# Shaping a minibinder against 6,7-dimethyl-8-ribityllumazine synthase

The target is 6,7-dimethyl-8-ribityllumazine synthase from Bacteroidota, an enzyme of riboflavin biosynthesis. The site is a mostly helical surface, joined by strand and loop residues, that mixes hydrophobic and polar side chains.

Target sequence: MATSLKNLSEYSQDKFTDISDKTFGIVVAEWHDDITSVLCQGAIDTLLKHGAQKENIFVNTVPGSFELTLGAQFLAMQEEIDAVICIGVVIKGDTKHDDYINHAVANGLTIVSLKFNKPVSFGLVTTNNLEQALDRAGGKHGNKGVEAAAAAIGMLSF

The binder has 66 residues and three helices.

Starting sequence: REMTREEALKIIYGYANEAWFAAFMADNFPEYFEGVPGDDAVEKFKEFLAEHEDEAVELVQRVRNQ

Predicted starting complex, target first:
Amino acid sequence: MATSLKNLSEYSQDKFTDISDKTFGIVVAEWHDDITSVLCQGAIDTLLKHGAQKENIFVNTVPGSFELTLGAQFLAMQEEIDAVICIGVVIKGDTKHDDYINHAVANGLTIVSLKFNKPVSFGLVTTNNLEQALDRAGGKHGNKGVEAAAAAIGMLSF
Amino acid sequence: REMTREEALKIIYGYANEAWFAAFMADNFPEYFEGVPGDDAVEKFKEFLAEHEDEAVELVQRVRNQ
Repeated sequence: MATSLKNLSEYSQDKFTDISDKTFGIVVAEWHDDITSVLCQGAIDTLLKHGAQKENIFVNTVPGSFELTLGAQFLAMQEEIDAVICIGVVIKGDTKHDDYINHAVANGLTIVSLKFNKPVSFGLVTTNNLEQALDRAGGKHGNKGVEAAAAAIGMLSF
Repeated sequence: REMTREEALKIIYGYANEAWFAAFMADNFPEYFEGVPGDDAVEKFKEFLAEHEDEAVELVQRVRNQ
């Protein structure tokens, strides 16, 4: 049982990393752009490191994380785009508003990915404050944009 | 025309480590994720797949077909 899951994951990461002819769309939320720009650059750097061509990486912005679904759909509907990477930040309060945004985007992006039959990945930082968000944009806990780009690359082999 | 079980499985396991995909599954199968913190959702989703793979496949196929 576990062997099958592990094998599929390993195949995606190792065997199918040639992306030199692939085109990527990145949709980035402008809300907290001091953080999302760092995440976006991490995603771009990761694509380039794996062989993507700079001229085949397109970056579009949307106002906030809630709009990421529509931005992703716009990119996914473009025939030339092979994968979509979504970047956003949500700073938690004590309310359930941030959970609503996270679930709405997660469901929307899943639908976009399935309807257009293209990889869609989501680099979302959800934290209690801005300092924690900066830590997850390349601080102590890595860069969620790097992780999102790696996930998109891994899914291109399916 | 219809997504096969094999195609659905490739998608499901391709996204198995993604927290946002686990959240999508949790929203569609809330009885299996009740009380699970967000930080544990991916691990719980993998446990869910071990026993409920058919349900996950059916959901993914249904979303494709609307």

All structures and outcomes here are computed, so each verdict reflects a prediction about the interface and no affinity has been measured. Every round mutates the best design so far and is compared with it.

## The first helix and the start of the second

Round 1 combines K10→Y and Y15→L in the binder's first helix. K10 rests against target F158, while Y15 lies against target M155 and hydrogen-bonds to target S113 and the backbone of target V120. Predicted affinity is much lower, and both mutations are dropped. The variant cannot be placed reliably on the target. Leucine has no hydroxyl to keep the bonds of Y15, which is a plausible cause, although this pair cannot separate the two effects.

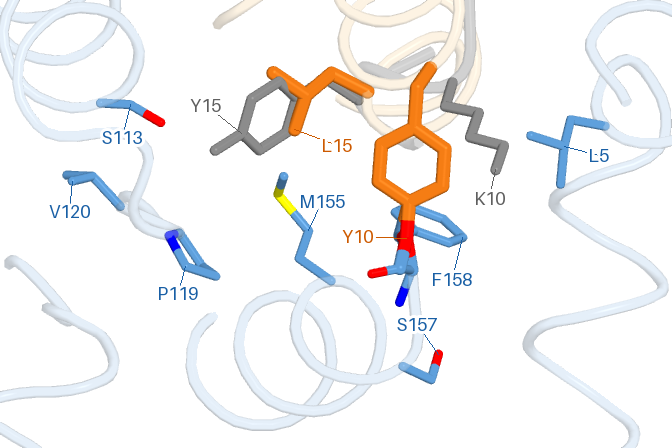
K10→Y and Y15→L near target S113, V120, M155 and F158, with old side chains in gray, new ones in orange and target residues in blue. Here and below, any dashes link polar atoms that lie close in one sampled model; the description keeps to bonds found in a majority of the models.

Round 2 makes A19→Y in the second helix, where the alanine has no consistent contact with the target. The mutation is predicted to be advantageous and is carried forward. Y19 hydrogen-bonds to target N102, and elsewhere the backbone of binder Q66 gains a bond to target K115. The longer side chain probably helps by spanning a gap that alanine cannot.

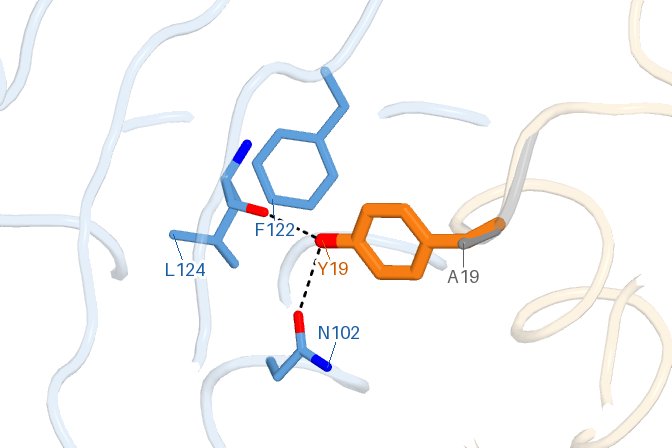
A19→Y with target N102, F122 and L124.

Round 3 tries Y15→T alone, replacing the tyrosine that engages target S113, V120 and M155. This is predicted to be severely damaging, so Y15 stays. No dependable binding arrangement emerges. Threonine also carries a hydroxyl, but it is probably held too close to the helix to reach the same partners.

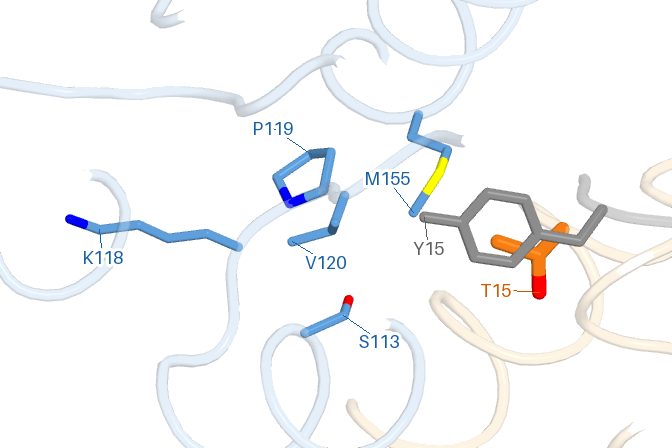
Y15→T beside target S113, V120 and M155.

In round 4, W20→G removes a side chain that sits against target A106, S121 and F122. Predicted affinity is far lower, and the tryptophan is retained. The binder's position on the target becomes uncertain. Glycine likely leaves a largely hydrophobic patch uncovered, and its flexibility may also loosen the second helix.

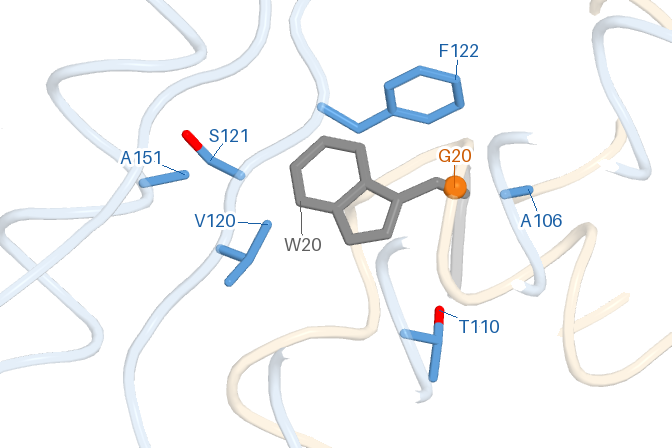
W20→G with target A106, T110, S121 and F122.

Round 5 makes K10→R, at a lysine that now touches target Y11 and F158. The swap is predicted to be tolerated, with no clear gain, and the best design so far keeps K10. Arginine still meets target F158, though no longer Y11. Both side chains are long and positively charged, which may make them nearly interchangeable here.

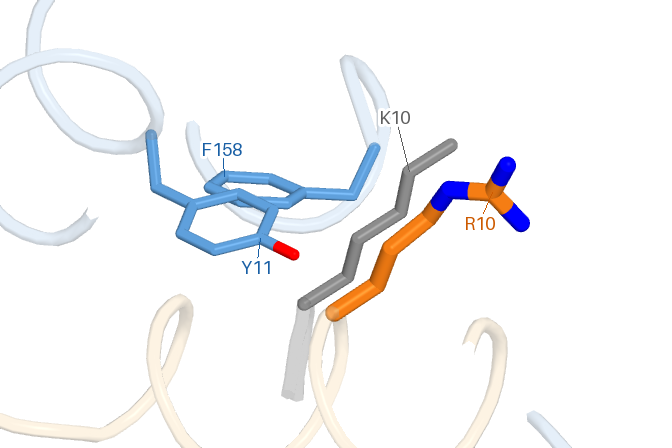
K10→R next to target Y11 and F158.

## Along the target helix from H103 to L114

Round 6 introduces A23→L in the second helix, where the alanine only grazes target H103, A106 and N107. Predicted affinity is higher, and L23 joins the design. Leucine settles against target H103 and A106, and binder V36, in a loop, also comes to rest on that histidine. The larger hydrophobic side chain seems to fill space left open between the two proteins.

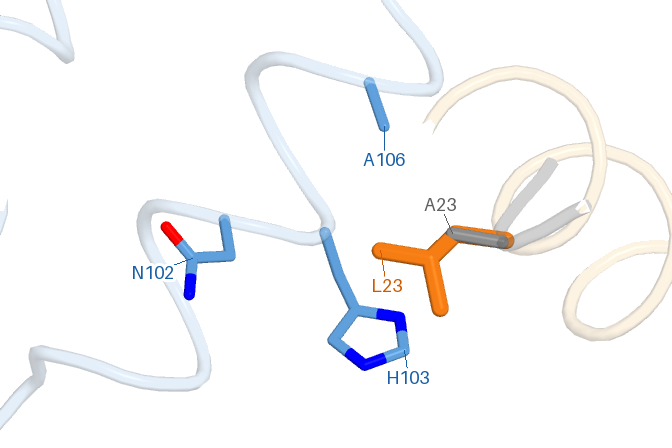
A23→L facing target N102, H103 and A106.

Round 7 moves to the third helix with V63→Q. The valine nestles against target I111 and L114. The change is predicted to be damaging and is not kept. Glutamine holds on to target L114 but loses I111, and its polar amide is probably a poorer match for these two hydrocarbon side chains.

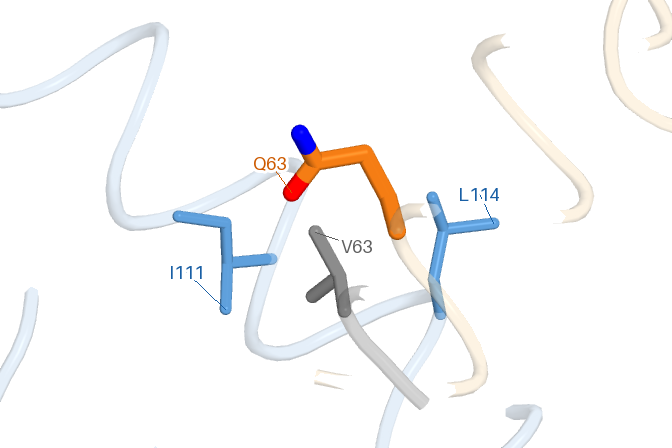
V63→Q with target I111 and L114.

The mutation in round 8 is D27→G. This aspartate in the second helix leans on target H103 and hydrogen-bonds to both H103 and N107 of the target. The variant has much lower predicted affinity, so D27 remains. Glycine makes no lasting contact, and binder W20 also loses its hold on target A106. Losing the polar bonds is the likeliest explanation, perhaps compounded by a more flexible helix.

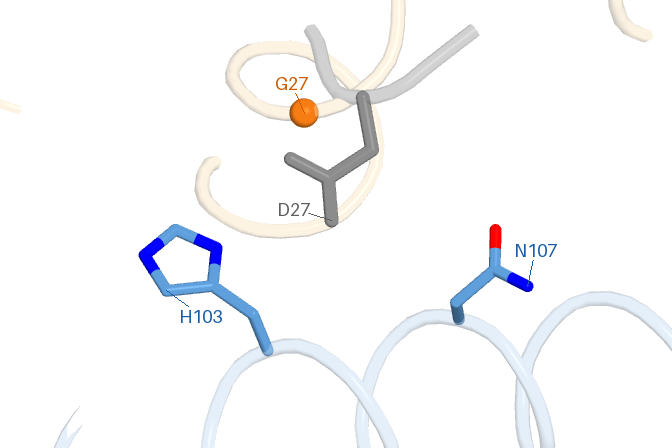
D27→G beside target H103 and N107.

Round 9 tests F24→S, at a ring in the second helix that covers target N107 and T110. It is predicted to be highly damaging and is discarded. The modelled complex is too uncertain for new contacts to be read from it. Even polar residues such as asparagine and threonine offer surfaces for a ring to lie on, and serine is presumably too small to cover them.

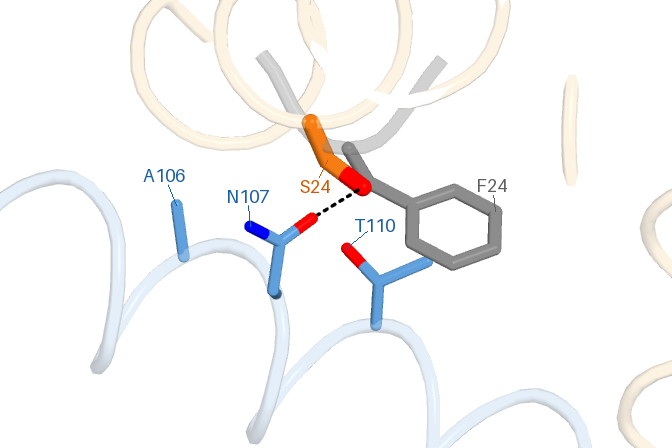
F24→S with target A106, N107 and T110.

Round 10 pairs W20→G with R64→V. W20 currently contacts target A106, V120, S121 and F122. R64, in the third helix, lies along target L114 and N117, hydrogen-bonding to the asparagine and to the leucine's backbone. Predicted affinity is lower, and neither mutation is kept.

G20 only brushes the target, and V64 touches target L114 without any hydrogen bond, so either could contribute to the decline. Binder Y19 now rests on target F122. That contact, or the presence of binder L23, might explain why the penalty is milder than for W20→G alone in round 4, but the two rounds start from different designs and are hard to compare.

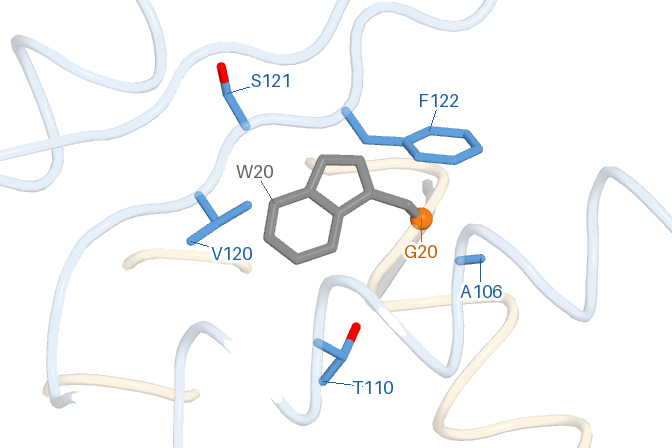
W20→G among target A106, T110, V120, S121 and F122.

In round 11, L23→S replaces the leucine lying against target H103 and A106. A far lower predicted affinity leaves L23 in place. Serine scarcely reaches either residue, and binder V36 loses its contact with target H103. Together with the earlier alanine, this suggests that a small side chain cannot close the gap at position 23.

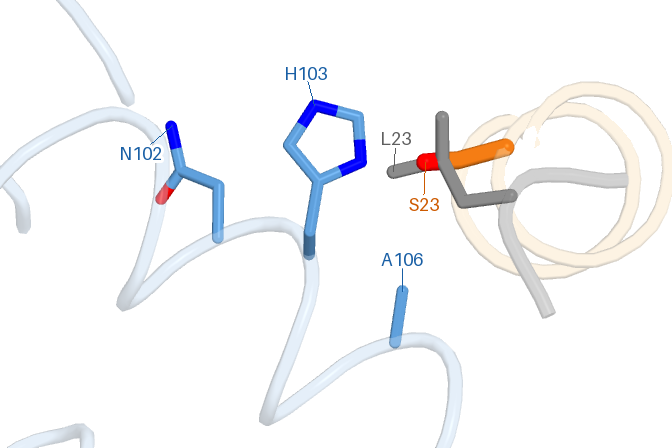
L23→S near target N102, H103 and A106.

Round 12 applies D27→Q and R64→Y together. The aspartate bonds to target H103 and N107, and the arginine to target N117 and the backbone of target L114. The pair is predicted to be strongly damaging and is set aside. Q27 still touches target H103 and bonds to its backbone, but gives up N107, while Y64 merely rests against target N117. The lost hydrogen bonds probably matter, though the share of each mutation is unknown.

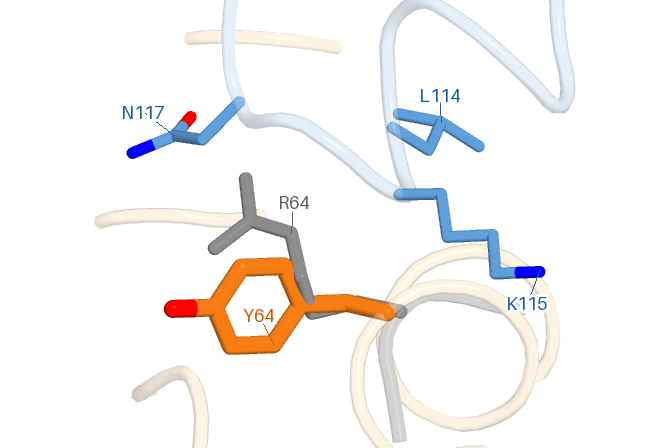
R64→Y with target L114, K115 and N117.

## Around target D99, S113 and F122

Round 13 makes V36→Y in the binder loop, where valine touches target H103. Predicted affinity is essentially unchanged, and V36 stays. Tyrosine lies against target D99 and H103, hydrogen-bonding to the backbone of the first and to the second directly. The contacts do not explain the flat result, which shows that a busier interface need not be a more favorable one.

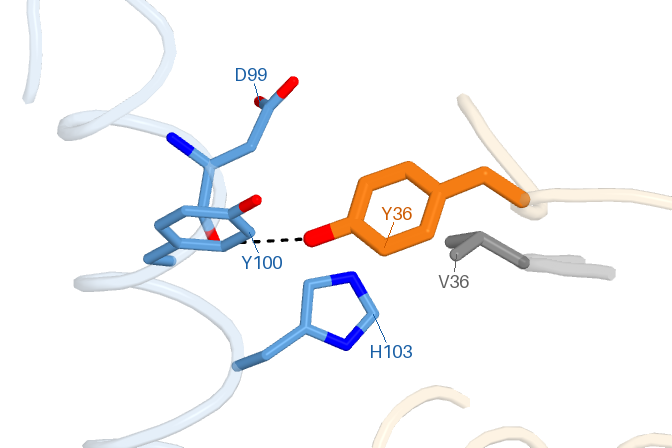
V36→Y beside target D99, Y100 and H103.

With Y15→A, round 14 returns to the tyrosine that lies on target M155 and bonds to target S113 and the V120 backbone. The mutation is predicted to be very damaging, so the tyrosine is kept. Alanine makes neither bond and only skims target M155. Since threonine fares badly too, as does the pair containing leucine, the position appears to need the reach of a ring with a hydroxyl at its tip.

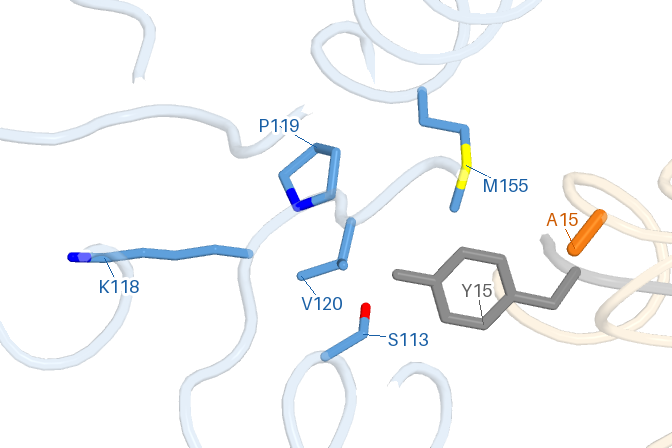
Y15→A with target S113, V120 and M155.

Round 15 introduces G38→D in the third helix, at a glycine with no regular partner on the target. Predicted affinity is higher, making this the best design so far. D38 touches and hydrogen-bonds to target H103, while binder V36 loses its contact with that residue. The new carboxylate also sits near the negatively charged target D99, but the histidine interaction apparently outweighs any repulsion.

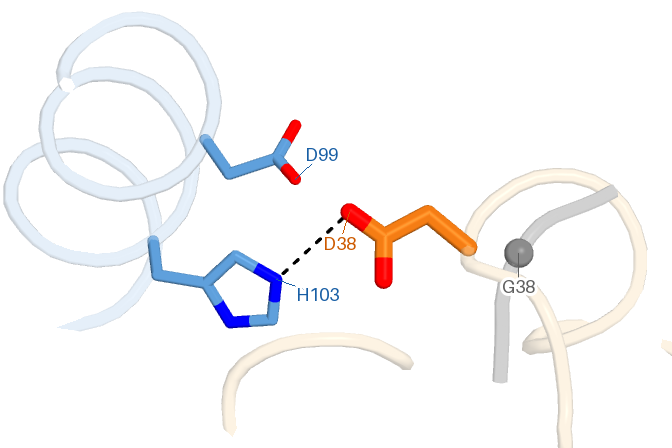
G38→D near target D99 and H103.

Round 16 combines D38→Y and V63→A, changing the aspartate bonded to target H103 and the valine set against target I111 and L114. Together they are predicted to be damaging, and both are dropped. Y38 bonds to target D99 and H103 and also touches target N102, whereas A63 hardly reaches the valine's former partners. Weaker hydrophobic packing at position 63 would fit round 7, but a cost from the tyrosine cannot be excluded.

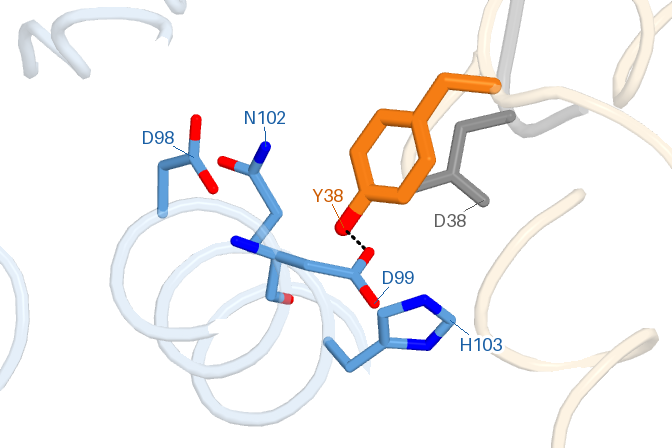
D38→Y with target D98, D99, N102 and H103.

Round 17 brings F24→T and R64→F. F24 covers target N107 and T110, while R64 bonds to target L114 and N117 and, through its own backbone, to target K115. Predicted affinity is much lower, so the best design so far is unchanged.

T24 stays against target N107 and T110, and it bonds to target T110 and the backbone of target A106 and N107. F64 keeps only a contact with target N117, and binder Q66 loses its bond to target K115. The threonine's new bonds seem unable to offset the loss of the ring at 24, the arginine's network, or both.

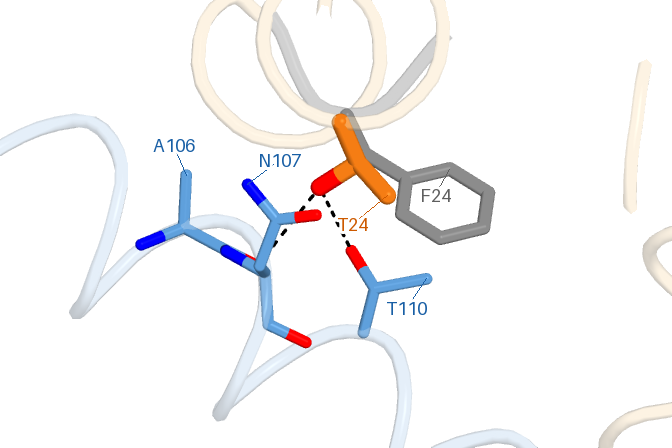
F24→T facing target A106, N107 and T110.

Round 18 pairs G14→A with W20→M. G14, in the first helix, makes only glancing contact with target M155, and W20 sits against target A106, S121 and F122. The combination is predicted to be advantageous, and both mutations are kept.

The binder shifts on the target. A14 meets target F158, M20 fits against target A106, L109, T110 and F122, and binder Y19 comes to lie on F122 as well. Flexible methionine may follow this hydrophobic surface more closely than a rigid indole, while supplying the bulk that glycine lacks. Alanine may add packing and steady its helix. Neither is tested alone, so the gain belongs to the pair.

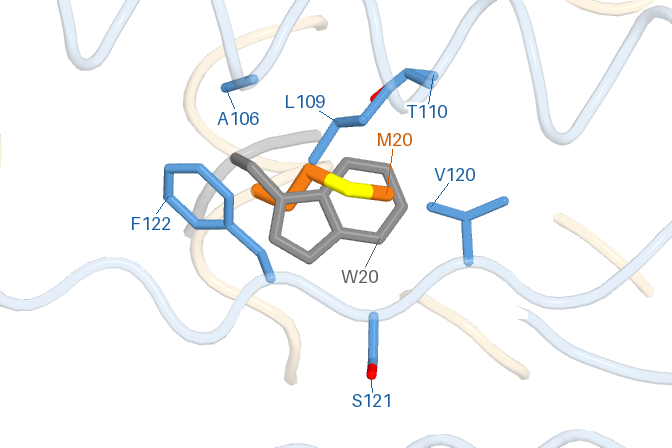
W20→M among target A106, L109, T110 and F122.

## The interface as a whole

The best design overall carries G14→A, A19→Y, W20→M, A23→L and G38→D. Its predicted affinity is far higher than that of the starting design, and its interface is modelled with confidence.

Final sequence: REMTREEALKIIYAYANEYMFALFMADNFPEYFEGVPDDDAVEKFKEFLAEHEDEAVELVQRVRNQ

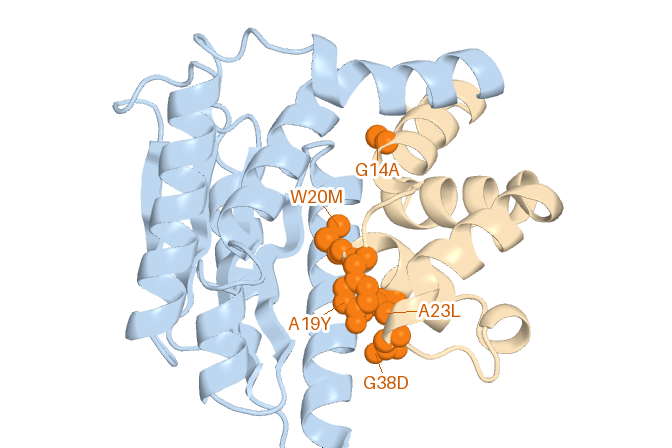
The whole final complex, with the target in pale blue, the binder in pale orange and side chains that differ from the start as orange spheres.

The predictions favor a binder whose second helix lays substantial hydrophobic side chains along the target helix. Methionine at 20, alongside alanine at 14, suits the patch around target L109 and F122. Leucine at 23 fills the space by target H103 and A106, and phenylalanine at 24 covers target N107 and T110. Tyrosine is preferred to alanine at 19, where it ends up against target F122. In the third helix, valine at 63 matches target I111 and L114.

Around this packing, the predictions favor well-placed polar groups: tyrosine at 15 for target S113 and the V120 backbone, aspartate at 27 for target H103 and N107, and aspartate at 38 for the same histidine. Arginine at 64 appears worth keeping for its bonds to target L114 and N117, although it is only ever changed together with another residue. There is some freedom at positions 10 and 36, which accept arginine and tyrosine respectively.

The changes to avoid, by these predictions, are small side chains at 15, 20, 23 or 24, glycine at 27, and a polar residue such as glutamine at 63.